# Side Chains at an Antibody Interface on Arsenate Reductase (Glutaredoxin)

The surface this antibody covers is mostly helical. It carries positive and negative charges, a few greasy side chains, and a stretch rich in small polar residues and histidines. It belongs to arsenate reductase (glutaredoxin), and the sequence shown may be one domain of it. The binder is an antibody Fv, a heavy-chain and a light-chain variable domain.

All structures and binding effects here are computed, not measured. Whether any of these antibodies really binds is unknown.

Target sequence: MELEAVAKALKELGHPTRLSIYKSVVKAGYQGIAVGGLQEQLDIPGSTLSHHIASLASAGLISQRREGRTLYCVAEYQCLEGVIGFLQAECCADEKCQ

Starting antibody: VH: EVQLEQSGAELMKPGASVKISCKATGYTLTYNSIEWIKQRPGHSLEWIGEINTYKGKAYYNEKVKGKVTFTADASSNTAYMQLSSLTSEDSAVYYCARFDLDEGYWGQGTTLTVSS VL: DIELTQSPATLSVTPGDSVSLSCRASQSIDDDLHWYQQKSHESPRLLIKYTSDRASGIPSRFSGSGSGTDFTLSINSVETEDFGVYFCQQLYSDHITFGGGTKLDIK

Residues are numbered sequentially along each chain shown. In the starting model, the heavy chain covers target P45, G46 and S47, where E50 forms hydrogen bonds. Heavy-chain K55 and K57 pair with target E40 and D43, and Y59 packs beside D43, I44 and P45. The light chain brings three aspartates, D30, D31 and D32, to target K11 and R18, while its Y50, L91 and Y92 sit near H15 and the H51 region.

Each mutant below is compared with the parent sequence, meaning the best design so far.

## Heavy-chain D100N + light-chain D94H

Q: What happens to affinity when D100 in CDR-H3 becomes N and D94 in CDR-L3 becomes H?

A: The double mutant is expected to reduce affinity strongly, so the parent sequence stays. Before the change, heavy-chain D100 only grazes target S50, while light-chain D94 packs against P45. The model places neither new side chain reliably. Both substitutions remove a negative charge, but they arrive together, so the loss cannot be assigned to either.

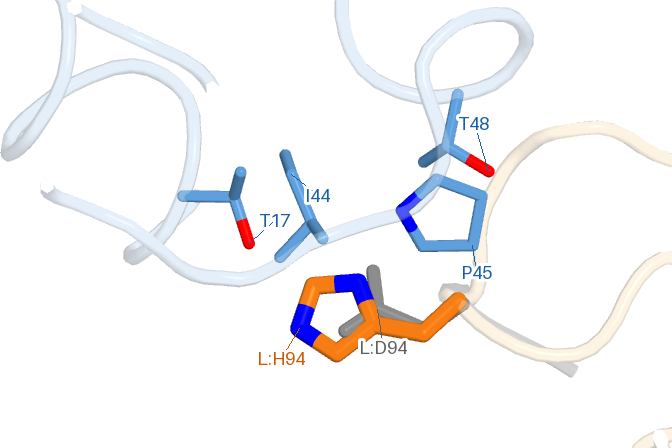
Light-chain D94H near target T17, I44, P45 and T48, with the old side chain gray, the new one orange and the target's residues blue. Each close-up shows one of several predicted models, with close polar atoms joined by dashes; the description keeps to bonds found in a majority of the models.

## Heavy-chain T30V

Q: How does affinity respond when T30 in CDR-H1 becomes V?

A: This substitution is expected to enhance affinity, and the mutant becomes the parent sequence. Both T30 and V30 pack against target L71. A likely reason is polarity: valine is more hydrophobic than threonine and suits a leucine neighbor better. Elsewhere, light-chain Y92 loses a backbone hydrogen bond to H52, and light-chain D30 no longer sits close to the like-charged E12.

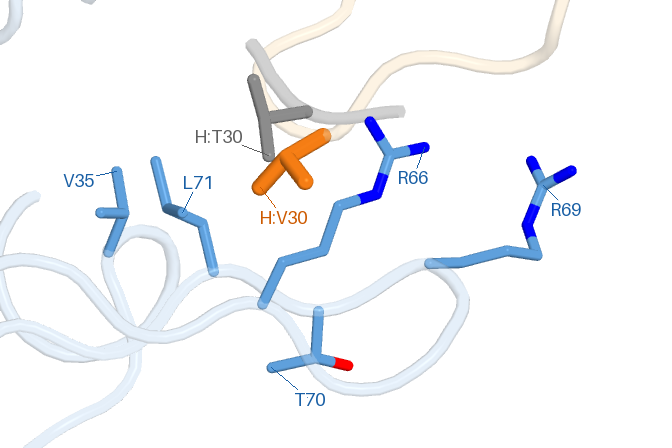
Heavy-chain T30V near target V35, R66, R69, T70 and L71.

## Light-chain D30F

Q: What does an aromatic ring do at position 30 of CDR-L1, where the parent has D?

A: It is expected to reduce affinity by a large margin, and the parent sequence is kept. D30 forms a salt bridge with target R18; the position of F30 is too uncertain to read. Probably a bulky, greasy ring is poorly suited to a neighborhood containing the charged K11 and R18.

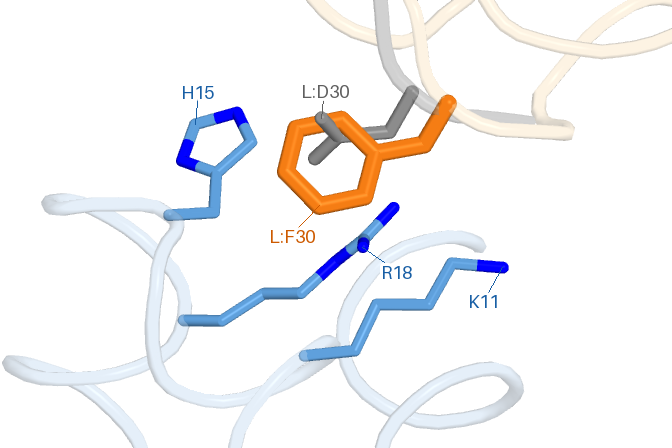
Light-chain D30F near target K11, H15 and R18.

## Heavy-chain Y27W

Q: Can W stand in for Y27 in CDR-H1?

A: Affinity is expected to fall with this mutant, so the parent sequence carries on. Y27 packs against target R66, and W27 keeps no lasting contact with the target. The larger tryptophan ring may simply fit this spot less well. Light-chain Y50 also loses its side-chain hydrogen bond to the backbone of H51.

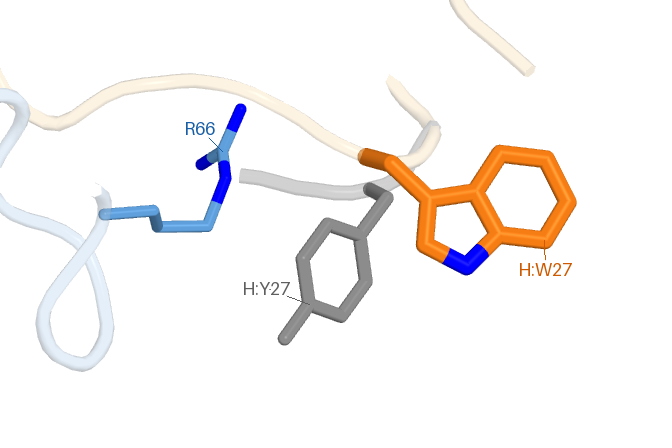
Heavy-chain Y27W near target R66.

## Light-chain Y50F

Q: What follows from removing the hydroxyl of Y50 in CDR-L2, turning it into F?

A: The substitution is expected to enhance affinity, and F50 enters the parent sequence. Y50 packs on target H51 and hydrogen-bonds to that residue's backbone. F50 gives up the hydrogen bond but packs on both H51 and A54. The retained aromatic ring, now also against the nonpolar A54, may compensate for the lost polar contact.

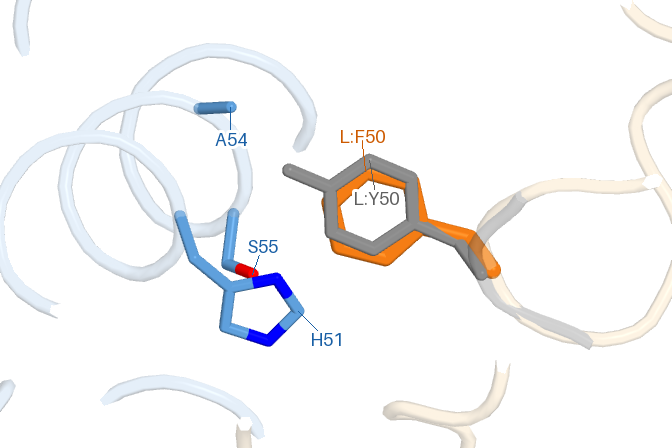
Light-chain Y50F near target H51, A54 and S55.

## Heavy-chain E50T

Q: What if E50 in CDR-H2 becomes the shorter, uncharged T?

A: This mutant is expected to reduce affinity severely, and the parent sequence remains. E50 packs on target P45 and G46, and its side chain hydrogen-bonds to S47 and to the backbone of G46 and S47. No dependable placement emerges for T50. Threonine's shorter, neutral side chain probably cannot replace that whole set of contacts.

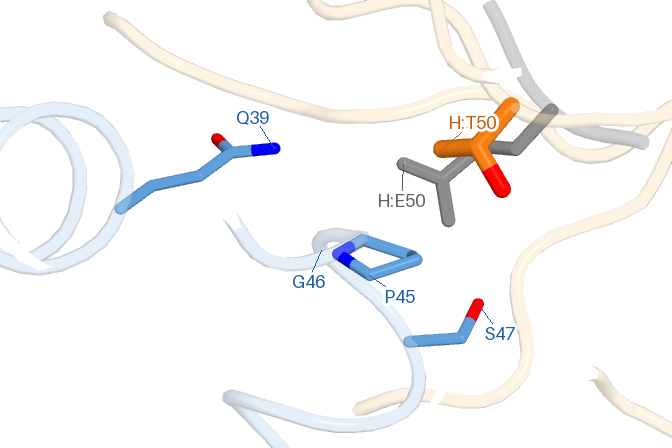
Heavy-chain E50T near target Q39, P45, G46 and S47.

## Heavy-chain L101Y

Q: How does Y compare with L at position 101 of CDR-H3?

A: Y101 is expected to reduce affinity, leaving the parent sequence in place. Yet L101 makes no lasting contact here, while Y101 packs on target A54 and forms a backbone hydrogen bond to S50. Heavy-chain Y27 also gains contacts with R66, although Y31 loses its packing on L71. The contacts do not explain the drop.

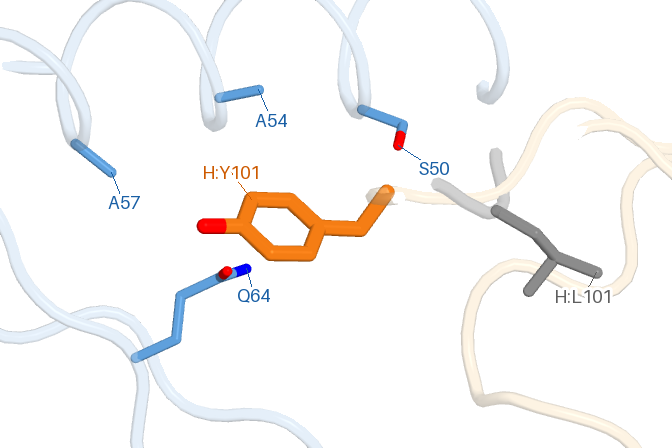
Heavy-chain L101Y near target S50, A54, A57 and Q64, with the old binder laid onto the new pose.

## Light-chain D94S

Q: What does replacing D94 in CDR-L3 with the small, neutral S do?

A: It is expected to leave affinity about the same, and the parent sequence is retained. D94 packs on target I44 and P45; S94 keeps only P45. Light-chain Y92 gains a backbone hydrogen bond to H52, which may help offset the loss. The negative charge does not seem essential here.

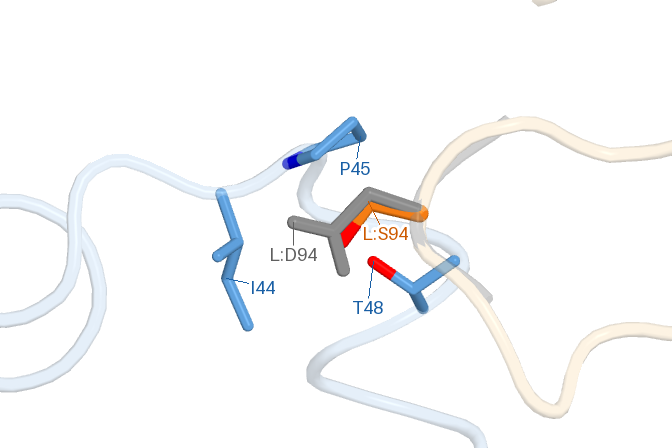
Light-chain D94S near target I44, P45 and T48.

## Light-chain D32E

Q: Is E an adequate substitute for D32 in CDR-L1, given the same charge on a longer side chain?

A: The mutant is expected to reduce affinity greatly, so D32 stays in the parent sequence. E32 keeps the salt bridge with target R18 and both the hydrogen bond and packing at H51, but it also lies close to the like-charged E12. Nearby, light-chain D30 loses its salt bridge with R18. The extra length may disturb this crowded charged site, though the contacts alone hardly account for so large a drop.

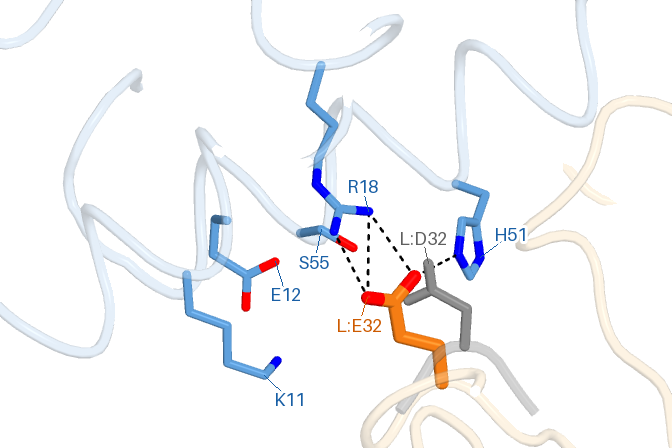
Light-chain D32E near target K11, E12, R18, H51 and S55.

## Heavy-chain S33L

Q: What happens when the small S33 in CDR-H1 becomes L?

A: Affinity is expected to fall sharply, and the parent sequence does not change. S33 makes only marginal contact with target G46, and the model gives no trustworthy position for L33. Leucine's added bulk is the likely problem where a small residue sits so near the target.

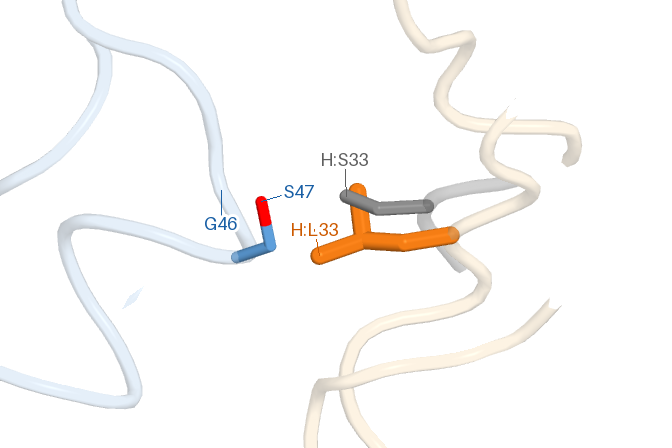
Heavy-chain S33L near target G46 and S47.

## Heavy-chain Y31I + K55Y

Q: How does affinity change when Y31 in CDR-H1 becomes I and K55 in CDR-H2 becomes Y?

A: Together they are expected to reduce affinity, so neither is carried forward. Y31 packs on target V35, S50 and L71; I31 holds V35 and S50, loses L71, and reaches G46 and L49. K55 lies loosely near G36 and E40, whereas Y55 has no lasting contact. Losing a positive charge near E40 may contribute, but this mutant cannot separate the two effects.

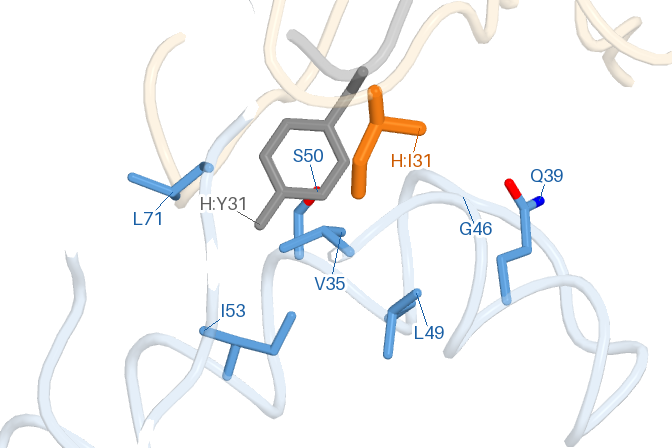
Heavy-chain Y31I near target V35, Q39, G46, L49, S50, I53 and L71.

## Heavy-chain V30T + light-chain D94S

Q: What if V30 in CDR-H1 returns to T while D94 in CDR-L3 becomes S?

A: This pair is expected to reduce affinity, and the parent sequence holds. V30 packs on target L71, but T30 only skims R69, and heavy-chain Y31 loses L71 too. S94 keeps P45 and drops I44. Since D94S alone in this same parent changes little, V30T is the likelier source of the loss, consistent with a hydrophobic preference beside L71.

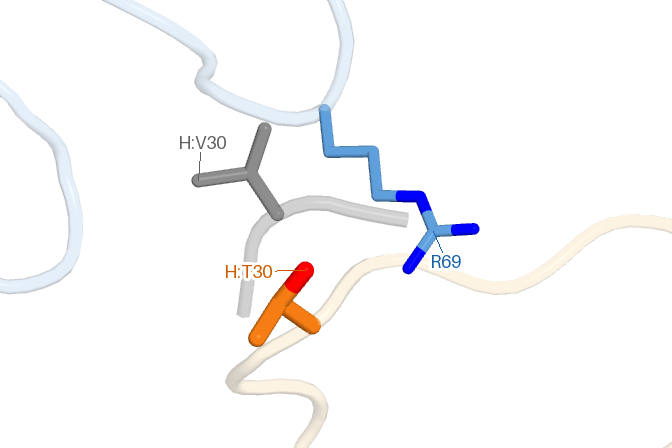
Heavy-chain V30T near target R69, with the old binder laid onto the new pose.

## Heavy-chain Y54R + light-chain F50Y

Q: What is the effect of turning Y54 in CDR-H2 into R while F50 in CDR-L2 goes back to Y?

A: The double mutant is expected to enhance affinity and becomes the parent sequence. Neither Y54 nor R54 holds a lasting target contact. Y50 gives up packing on target A54 but keeps H51, adding hydrogen bonds to its side chain and backbone. Heavy-chain Y31 also gains packing on G46 and L49. The gain belongs to the pair; nothing here isolates either substitution.

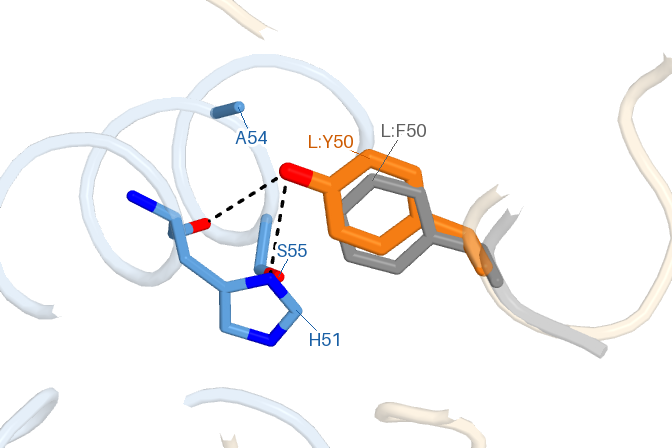
Light-chain F50Y near target H51, A54 and S55.

## Heavy-chain L101Y in the current parent sequence

Q: Does Y101 in CDR-H3 behave differently in this new background?

A: It is again expected to reduce affinity, so L101 remains in the parent sequence. Both residues form a backbone hydrogen bond to target S50, and Y101 adds packing on A54. Heavy-chain L29 loses its contact with R69, while V30 and E35 gain packing on T70 and S47. As before, the contacts offer no clear reason.

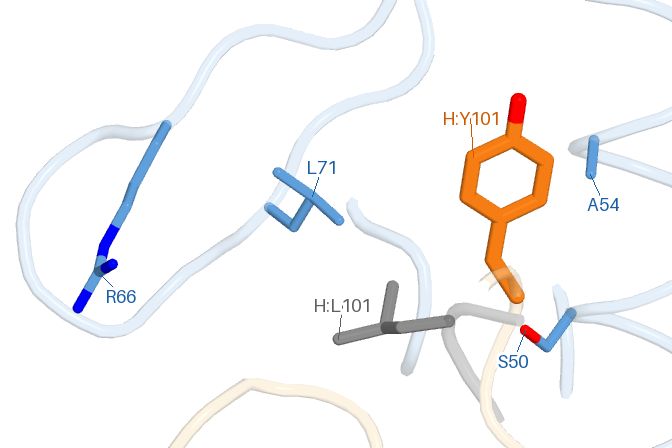
Heavy-chain L101Y near target S50, A54, R66 and L71.

## Light-chain D30S

Q: How does the small, neutral S fare at position 30 of CDR-L1?

A: Affinity is expected to stay about the same, and the parent sequence keeps D30. The salt bridge between D30 and target R18 disappears, and S30 only brushes K11 and R18. Apparently this one charge pair is dispensable, perhaps because a small polar residue is easily accommodated here.

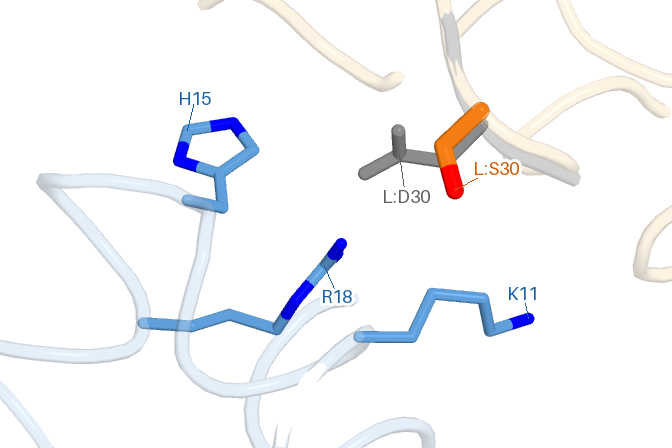
Light-chain D30S near target K11, H15 and R18.

## Heavy-chain V30T + L101Y

Q: What happens when V30 in CDR-H1 becomes T and L101 in CDR-H3 becomes Y?

A: The combination is expected to reduce affinity, and the parent sequence is unchanged. T30 still packs on target L71, as V30 does. Y101 packs on A54 but loses the backbone hydrogen bond to S50. L101Y alone already lowers predicted affinity in this parent, so any share due to V30T stays unclear.

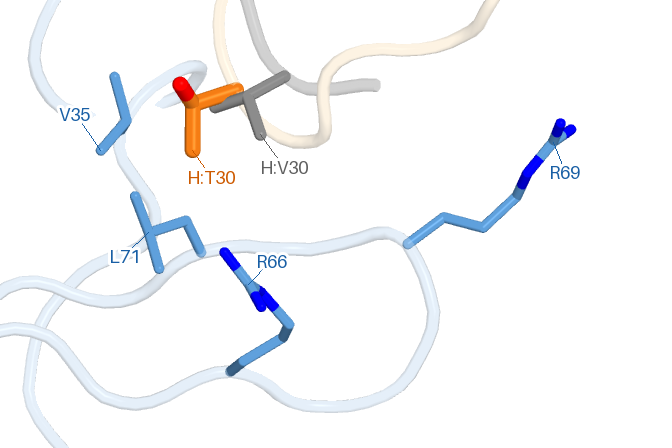
Heavy-chain V30T near target V35, R66, R69 and L71.

## Heavy-chain K55Y

Q: What does K55Y in CDR-H2 do by itself?

A: It is expected to reduce affinity, so K55 stays in the parent sequence. K55 forms a salt bridge with target E40; Y55 finds no lasting contact. Losing that pairing of opposite charges is a likely reason. Heavy-chain Y31 also loses its packing on G46 and L49.

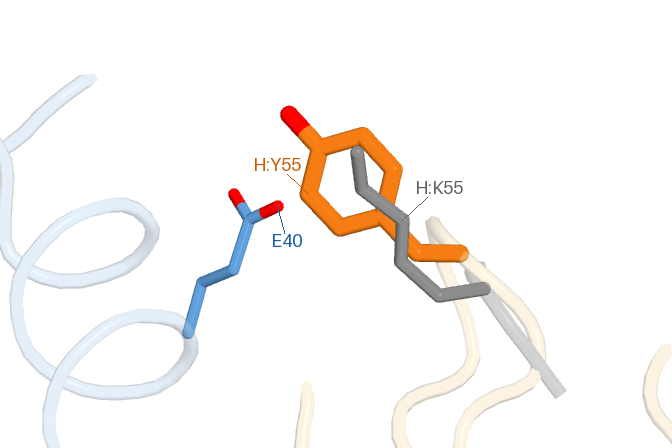
Heavy-chain K55Y near target E40.

## The best design

The best design is the Y54R + F50Y mutant. Compared with the starting antibody, it carries two heavy-chain substitutions, T30V and Y54R; light-chain position 50 is Y, as at the start. Its predicted affinity is far better than the starting antibody's, and its modelled interface is moderately confident.

Final antibody: VH: EVQLEQSGAELMKPGASVKISCKATGYTLVYNSIEWIKQRPGHSLEWIGEINTRKGKAYYNEKVKGKVTFTADASSNTAYMQLSSLTSEDSAVYYCARFDLDEGYWGQGTTLTVSS VL: DIELTQSPATLSVTPGDSVSLSCRASQSIDDDLHWYQQKSHESPRLLIKYTSDRASGIPSRFSGSGSGTDFTLSINSVETEDFGVYFCQQLYSDHITFGGGTKLDIK

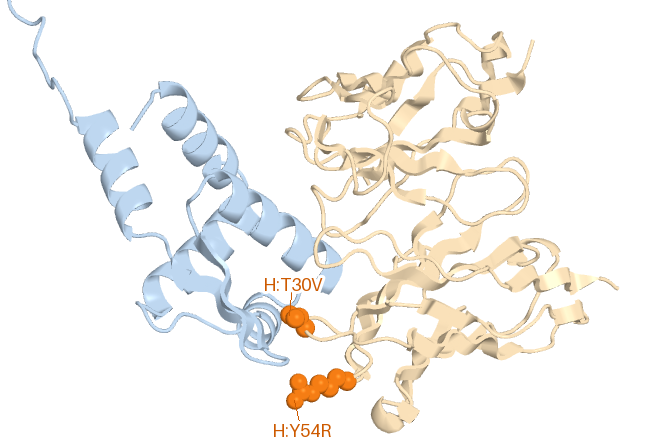
The whole final complex, with the target pale blue, the binder pale orange, and the side chains that differ from the start shown as orange spheres.

## What this target wants from a binder

The predictions favor a heavy chain that keeps E50 against target P45, G46 and S47, and a positive charge at K55 facing E40. Position 30 favors hydrophobic V over T beside L71. Position 33 favors a small residue; L is predicted to be very costly. Y27 is preferred to W, and L101 to Y, though the contacts do not explain the latter. K57 and Y59 make extensive modelled contacts with D43 and its neighbors, but no mutant tests them.

On the light chain, D32 is favored at R18 and H51, and even E is predicted to be a poor replacement. Position 30 tolerates D or S but not bulky F. Position 50 calls for an aromatic ring against H51: both F and Y appear in improved designs, though Y returns only alongside heavy-chain Y54R. Position 94 accepts D or S; the loss with H comes together with heavy-chain D100N, so its cause stays open.

The predictions therefore advise against adding bulk where small or charged residues meet the target, and against discarding the charges at heavy-chain E50 and K55. They also caution that gaining a contact does not guarantee stronger predicted binding, as L101Y shows.